The starting design was a 121-residue nanobody set against an HTH MerR-type domain-containing protein from Sphaerisporangium. All structures and binding outcomes here were computed, not measured.

Target sequence: MTRGAKAVVEATGVPRTTLMRWVEEGLLQPRPRGRGTPQEWPAAEVAIAVLLARLVAAGMHTAPAAAVARTVVAFGLDEVELGQGLTLKIAPPPI

Starting nanobody: QVQLQESGGGVVGPGGSLRLACAFSGRISPILIRAWFRQTPGEERDFVAAIDWFTGWTSYGDFVEGRFTITRDNAKNTVNLQMNFLKPEDTADYYCAAYVEDDDGDTSTYWGQGTQVTVSS

A model of the two together, with the target as the first chain:
């Protein structure tokens, strides 16, 4: 199931301009990317966008946050090591 | 389709080092993330390390504790896992993985066949 950009803005809680900047920077990859075509967001990409927004809100820079978000969603992880003896634990979103 | 082939496994003593390599070949689809996992018999695969293709950012499983380093070599189309200060607990089959976007925009994970690492006293 795919969603439009408005639904993703609501799910992430970030301004549409922020979401579109992340897409323009290649951090998020909705489909299709053609000019004049409405964006479609596969469920996995929506989950990545939501986690990216959570990590940025927690103070991570956007590039590392996007990479962590994609890795976590891609492999179904609940934690990753950040280095320096620090581990990030990712709670599932509230039901 | 993406083909993955691991190499570099072997037997070492505790405290030793090994360098694993994973070669990627086949169809040129965007590989979004390249990763290493490991598995012992009867267990699920454990996440070891990943590198995000676009950003170059690396992530590790908590048991790595700074001992392993994932790197990429774009010229050879490989990723490597440098494993230092190996412990008997690191004994496992090590698999590389590719998280790939296909032509339809769906994502899939492809796995190699694995390479055995044995750390024996």

Numbering runs sequentially along each chain, without an antibody scheme. The nanobody lay across the target helix running from Ala63 to Phe75, with binder Ile33, Ala35 and Phe37 gathered around target Phe75. On one flank, the backbone of binder Tyr60 hydrogen-bonded to that of Glu81 in a target strand. On the other, CDR2 and CDR3 reached the target loop carrying Gly26 and Arg31. Each variant was built on the best design so far, called the reference.

## Variant 1: positions 54 and 101

The first variant was p.Phe54Arg + p.Glu101Lys. Binder Phe54 in CDR2 had rested on target Gly26, and Glu101 in CDR3 had formed a salt bridge with target Arg31. All told, the variant was predicted to bind more strongly, and it became the reference. Arg54 hydrogen-bonded to the backbone of target Glu25 and Gly26, and Lys101 to that of Gln29. Exposed loop carbonyls suit such long donors, which may have outweighed the lost bridge.

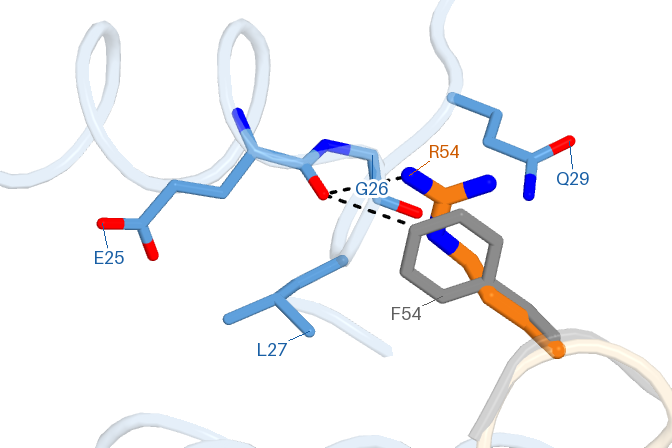
The p.Phe54Arg site beside target Glu25, Gly26, Leu27 and Gln29, with the old side chain gray, the new one orange and target residues blue. The close-ups each come from a single predicted structure, whose polar contacts are dashed; a bond that most other predictions lack is treated as absent in the text.

## Variant 2: positions 50, 55 and 99

Next came p.Ala50Asp + p.Thr55His + p.Tyr99Leu. In CDR2, Ala50 had grazed target Thr71 and Thr55 had touched Ala63, while CDR3's Tyr99 lay against target Ala74. The change hurt predicted binding badly. No reliable pose emerged, so the cause is uncertain, though burying a carboxylate against the helix could be costly.

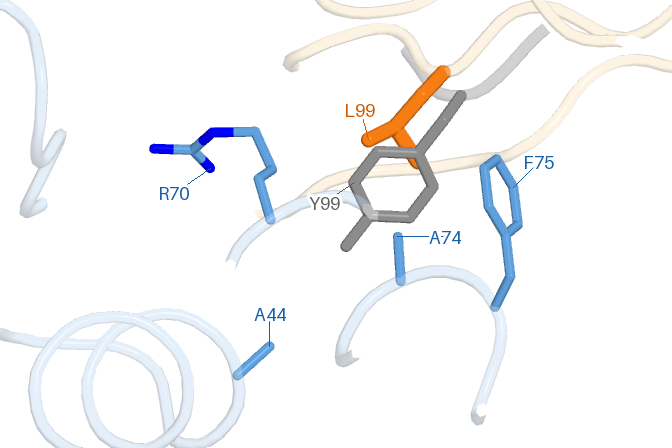
The p.Tyr99Leu site with target Ala44, Arg70, Ala74 and Phe75.

## Variant 3: positions 33 and 99

In p.Ile33Phe + p.Tyr99Asp, CDR1 gave up an isoleucine nestled among target Arg70, Thr71 and Phe75, and CDR3 the tyrosine on target Ala74. The computed verdict was a severe impairment. The complex could not be placed with confidence; crowding at 33 and lost aromatic cover at 99 were both plausible.

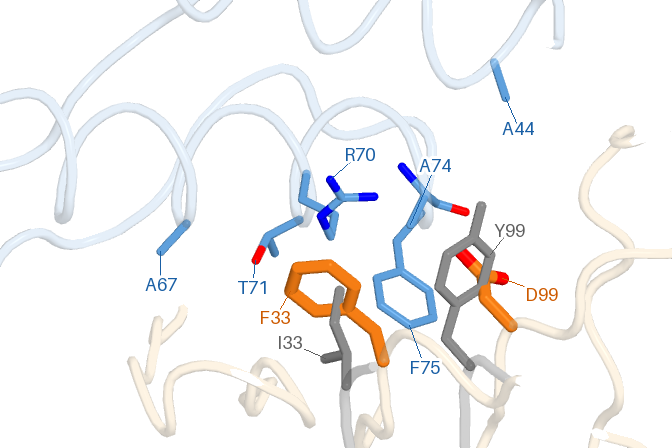
The p.Ile33Phe + p.Tyr99Asp sites near target Arg70, Thr71, Ala74 and Phe75.

## Variant 4: positions 54 and 57

Both substitutions in p.Arg54Leu + p.Trp57Phe fell in CDR2. Arg54 had bonded to the target's loop backbone, and Trp57 had covered target Pro64, Ala67 and Val68. The variant performed better than the reference in prediction and replaced it. Leu54 met target Gly26 and Leu27, and Phe57 kept the tryptophan's partners. Arginine's hydrogen bonds were apparently dispensable, perhaps because nonpolar packing served this spot as well.

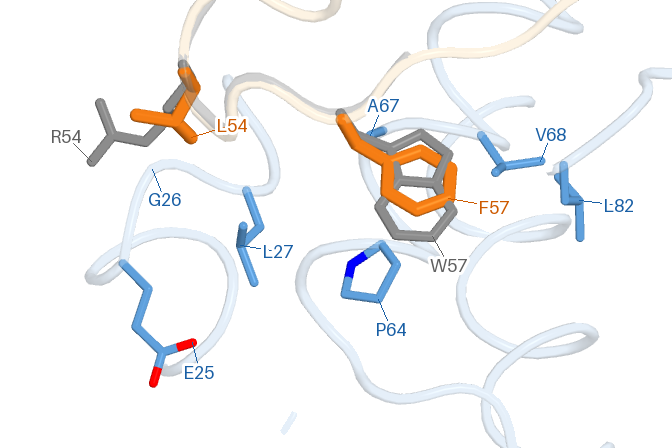
The p.Arg54Leu + p.Trp57Phe sites with target Gly26, Leu27, Pro64, Ala67 and Val68.

## Variant 5: positions 55 and 109

With p.Thr55Lys + p.Thr109Asn, the binder exchanged the threonine on target Ala63 and a CDR3 threonine that only brushed target Ala74 and Phe75. It was modelled as a weaker binder than the reference. Asn109 touched target Phe75 and hydrogen-bonded to the Ala74 backbone, but Lys55 found no stable partner. The loss at 55, or a polar amide beside the target's ring, may have outweighed the new contacts.

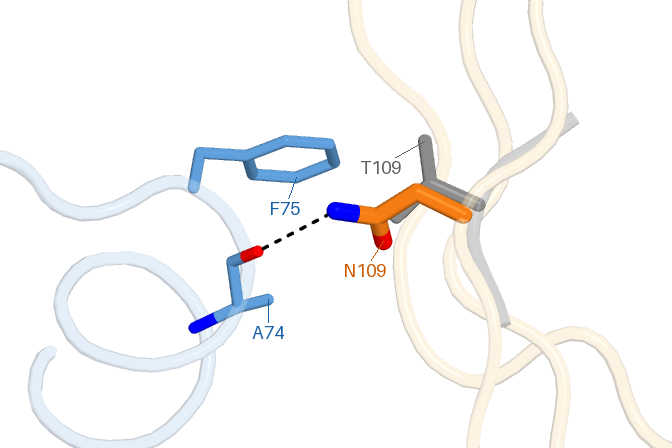
The p.Thr109Asn site beside target Ala74 and Phe75.

## Variant 6: positions 59, 104 and 107

The substitutions p.Ser59Arg + p.Asp104Tyr + p.Thr107Trp enlarged three side chains. CDR2's Ser59 had sat against target Val80; in CDR3, the Asp104 backbone had bonded to target Arg31, and Thr107 had skimmed Ala44. Overall, the variant was expected to bind far more weakly. It yielded no trustworthy pose, though an arginine might fit poorly beside the target's nonpolar Val80.

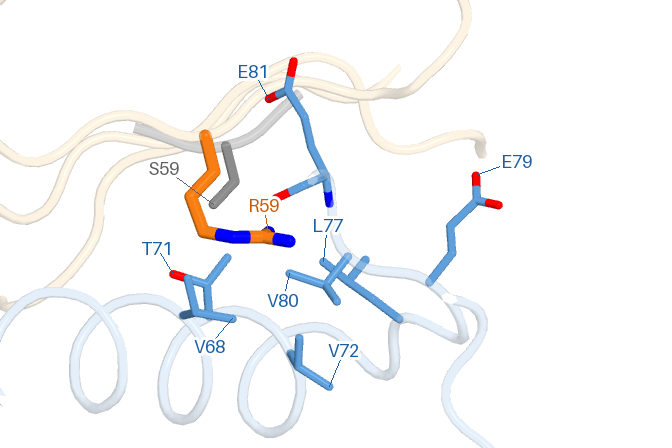
The p.Ser59Arg site with target Val68, Thr71, Leu77, Val80 and Glu81.

## Variant 7: positions 32 and 109

In p.Leu32Asn + p.Thr109Leu, CDR1's Leu32 had leaned on target Arg70, and Thr109 had been at the edge of target Ala74 and Phe75. The change hurt modelled binding. Leu109 reached target Phe75, but Asn32 held no lasting contact, and CDR2 slipped from target Leu27 and Ala63. Losing leucine's packing along the arginine may have mattered, although the pair cannot be separated.

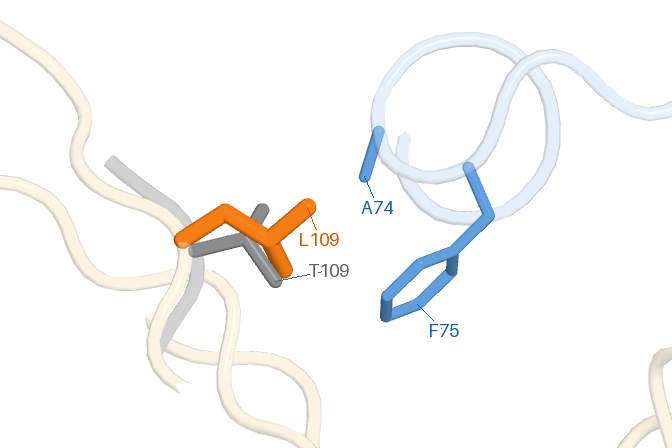
The p.Thr109Leu site next to target Ala74 and Phe75.

## Variant 8: positions 53 and 109

Then p.Trp53Glu + p.Thr109Val replaced a CDR2 tryptophan with no persistent target contact, along with the same marginal threonine. The prediction was a probable improvement, and both were carried forward. Val109 settled against target Phe75, and binder Tyr99 gained target Arg70. Valine keeps threonine's shape while trading a hydroxyl for a methyl, which should suit an aromatic neighbour. Glu53 made no steady contact, leaving its share unexplained.

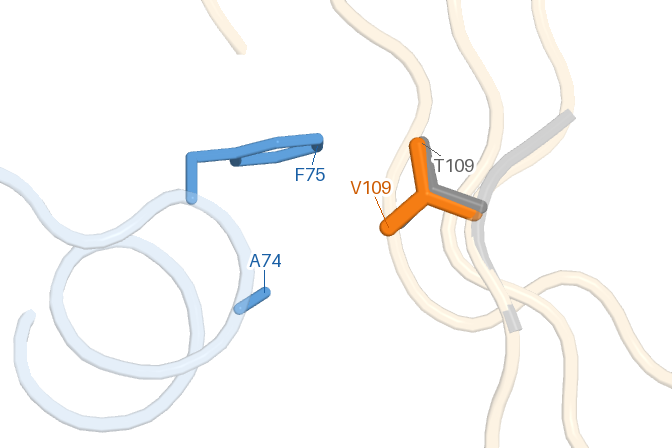
The p.Thr109Val site alongside target Ala74 and Phe75.

## Variant 9: positions 33 and 109

The pair p.Ile33Tyr + p.Val109Met altered two binder residues touching target Phe75, with Ile33 also meeting Arg70 and Thr71. In the model, it performed far worse than the reference. No convincing pose was found, possibly because two larger side chains crowded the same target ring.

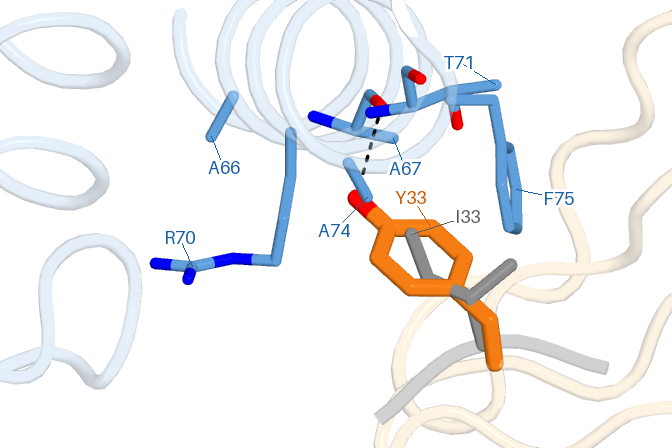
The p.Ile33Tyr site among target Ala67, Arg70, Thr71, Ala74 and Phe75.

## Variant 10: positions 33 and 52

In p.Ile33Gln + p.Asp52Ile, the isoleucine by target Arg70, Thr71 and Phe75 turned polar, and the CDR2 aspartate on target Ala67 turned nonpolar. The result was a much weaker predicted binder. Its placement was unresolved, but glutamine may have been too long or polar for that niche, and an acid near target Arg70 was also gone.

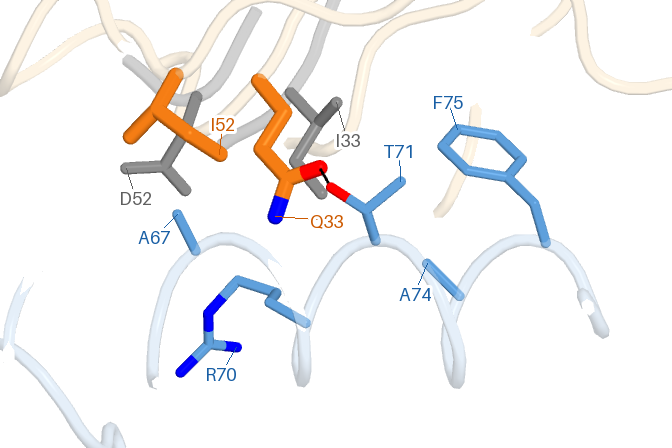
The p.Ile33Gln + p.Asp52Ile sites with target Ala67, Arg70, Thr71 and Phe75.

## Variant 11: positions 33 and 105

The combination p.Ile33Tyr + p.Gly105Lys again exchanged the isoleucine beside target Phe75, now with a CDR3 glycine that lightly touched target Arg31 and Pro42. Predicted binding was far weaker, again without a dependable pose. A second such result with Tyr33 cast suspicion on its bulk, though Lys105 could also have been repelled by target Arg31.

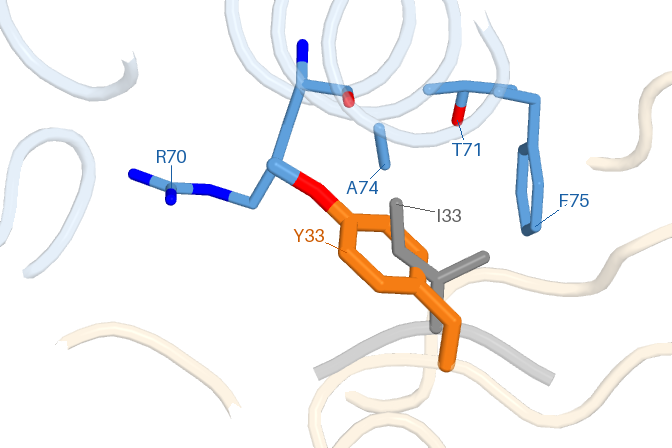
The p.Ile33Tyr site facing target Arg70, Thr71, Ala74 and Phe75.

## Variant 12: positions 32 and 57

For p.Leu32Gln + p.Phe57Asp, the outgoing leucine had contacted target Arg70, and the phenylalanine target Pro64, Ala67 and Val68. The change was computed to hurt binding severely. The docking was uncertain, but a small charged group would be a poor cover for the nonpolar patch that both tryptophan and phenylalanine had occupied.

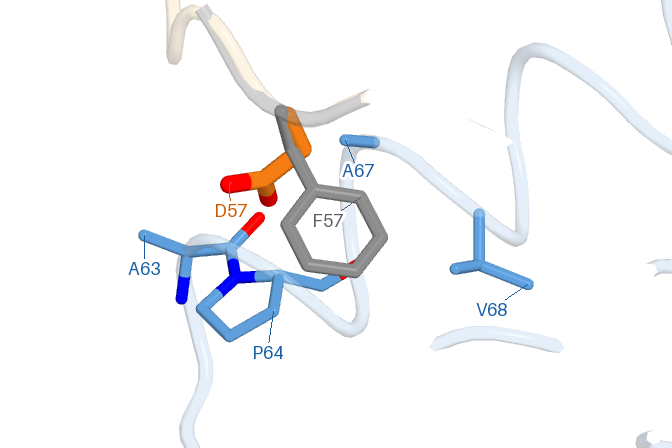
The p.Phe57Asp variant laid onto the earlier design's pose, with target Ala63, Pro64, Ala67 and Val68.

## Variant 13: positions 32 and 33

With p.Leu32Trp + p.Ile33Phe, aromatics replaced the adjacent CDR1 residues that shared target Arg70, Ile33 also touching Thr71 and Phe75. The prediction was a large impairment. Trp32 contacted target Gln29 and Arg70, and Phe33 met Arg70, Ala74 and Phe75. However, binder Phe47 left target Thr71 and Leu54 lost the target loop, suggesting that the rings pushed the nanobody out of register.

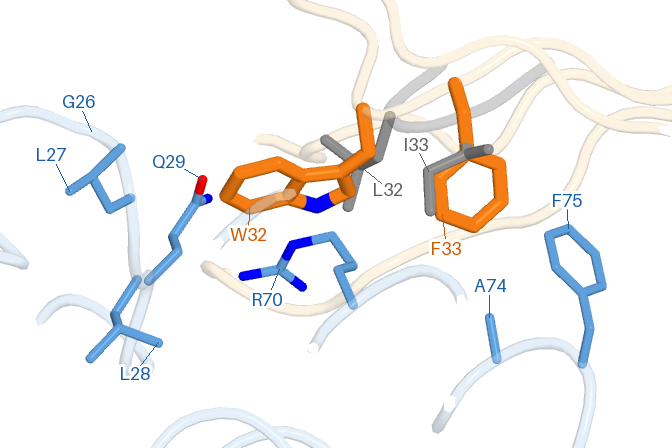
The p.Leu32Trp + p.Ile33Phe sites with target Leu27, Gln29, Arg70, Ala74 and Phe75.

## Variant 14: positions 33, 104 and 107

Next was p.Ile33Val + p.Asp104Arg + p.Thr107Gly. Ile33 had touched target Arg70, Thr71 and Phe75, Asp104 now only grazed target Arg31, and Thr107 had no regular partner. The variant outperformed the reference in prediction and took its place. Val33 retained target Arg70 and Phe75, binder Asp52 gained a salt bridge to that arginine, and framework Phe37 and Phe47 reached target Leu77 and Val80, respectively. The smaller valine may have allowed closer seating. Gly107 stayed uninvolved, and Arg104 sat near the like-charged target Arg31, which explains no gain.

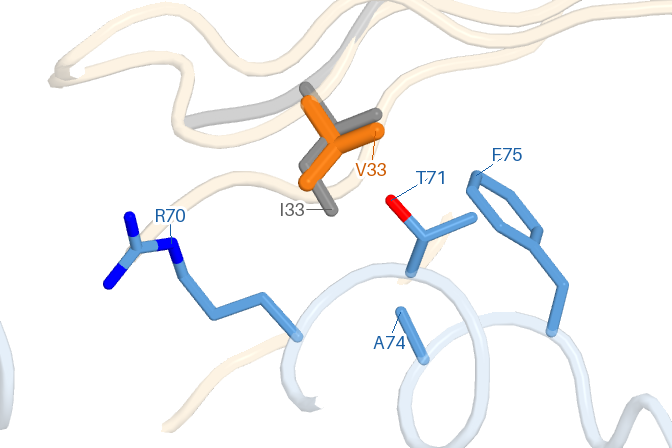
The p.Ile33Val site with target Arg70, Thr71, Ala74 and Phe75.

## Variant 15: positions 104, 106 and 109

All of p.Arg104Asp + p.Asp106Leu + p.Val109Leu lay in CDR3. Arg104 had been near target Arg31, Asp106 had salt-bridged that residue and touched Pro42, and Val109 had met target Phe75. This was a weaker predicted binder than the reference. The Asp104 backbone bonded to target Arg31, and the leucines kept Pro42 and Phe75. But the bridge from 106 vanished, as did binder Lys101's links to target Gln29 and Glu45, and those losses probably outweighed the relief of repulsion.

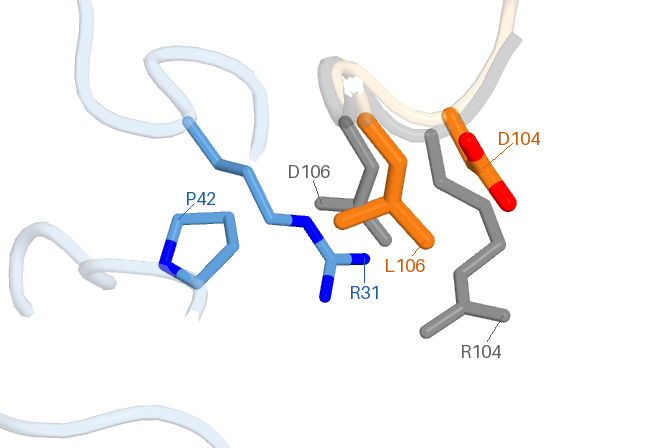
The p.Arg104Asp + p.Asp106Leu sites beside target Arg31 and Pro42.

## Variant 16: positions 32 and 50

In p.Leu32Tyr + p.Ala50Asp, the old leucine had rested against target Arg70, and the alanine had just reached target Thr71. Taken together, the variant was predicted to bind much more weakly. Tyr32 contacted target Gln29 instead, and Asp50 hydrogen-bonded to Thr71, while binder Ser59, Ala97 and Asp106 lost contacts. That bond may not have repaid burying a charge, consistent with variant 2.

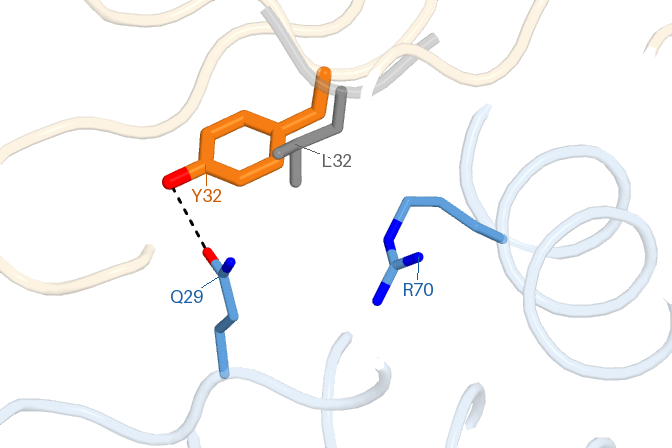
The p.Leu32Tyr site between target Gln29 and Arg70.

## Variant 17: positions 32, 55 and 109

The substitutions p.Leu32Glu + p.Thr55Gly + p.Val109Arg removed side chains touching target Arg70, Ala63 and Phe75, respectively. The change hurt predicted binding greatly. Glu32 salt-bridged target Arg70, Arg109 touched Phe75 and bonded to the Ala74 backbone, and Gly55 had no steady partner. Meanwhile, binder Asp52 lost its own bridge and Phe47 left target Thr71 and Val80, so the new polar contacts seemingly came at the expense of established ones.

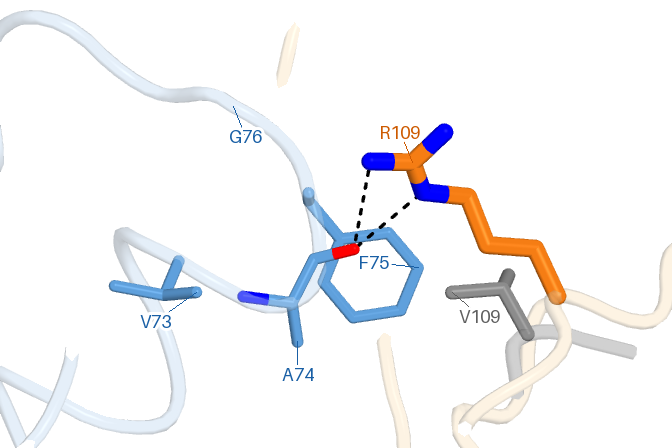
The p.Val109Arg site with target Val73, Ala74, Phe75 and Gly76.

## What the target wants

The best design was variant 14, with a confidently modelled interface and far better predicted binding than the start. It carried p.Ile33Val + p.Trp53Glu + p.Phe54Leu + p.Trp57Phe + p.Glu101Lys + p.Asp104Arg + p.Thr107Gly + p.Thr109Val.

Final nanobody: QVQLQESGGGVVGPGGSLRLACAFSGRISPILVRAWFRQTPGEERDFVAAIDELTGFTSYGDFVEGRFTITRDNAKNTVNLQMNFLKPEDTADYYCAAYVKDDRGDGSVYWGQGTQVTVSS

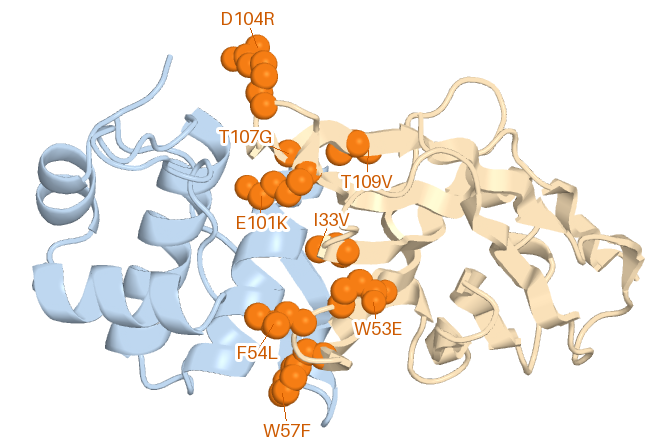
The whole final complex, with the target pale blue, the binder pale orange and side chains that differ from the start as orange spheres.

No substitution was tested alone, so these preferences are inferences. The predictions favor a snug nonpolar cradle for target Phe75: valines at binder 33 and 109, supported by Ala35, Phe37 and Ala97, with Tyr99 on target Ala74. They favor binder Leu32 along target Arg70, Leu54 on Leu27, Thr55 on Ala63 and an aromatic at 57 over Pro64 and Ala67. Binder Phe47 and the Tyr60 backbone hold the side toward the target's strand.

Charges appear most useful where they find partners: binder Asp52 with target Arg70, Lys101 with Glu45, and Asp106 with Arg31. The predictions disfavor aromatics or glutamine at binder 33, side chains larger than valine at 109, aspartate at 50 or 57, and every replacement tried at 32, 55 and 99. Above all, they disfavor winning a local hydrogen bond or salt bridge at the cost of the existing fit.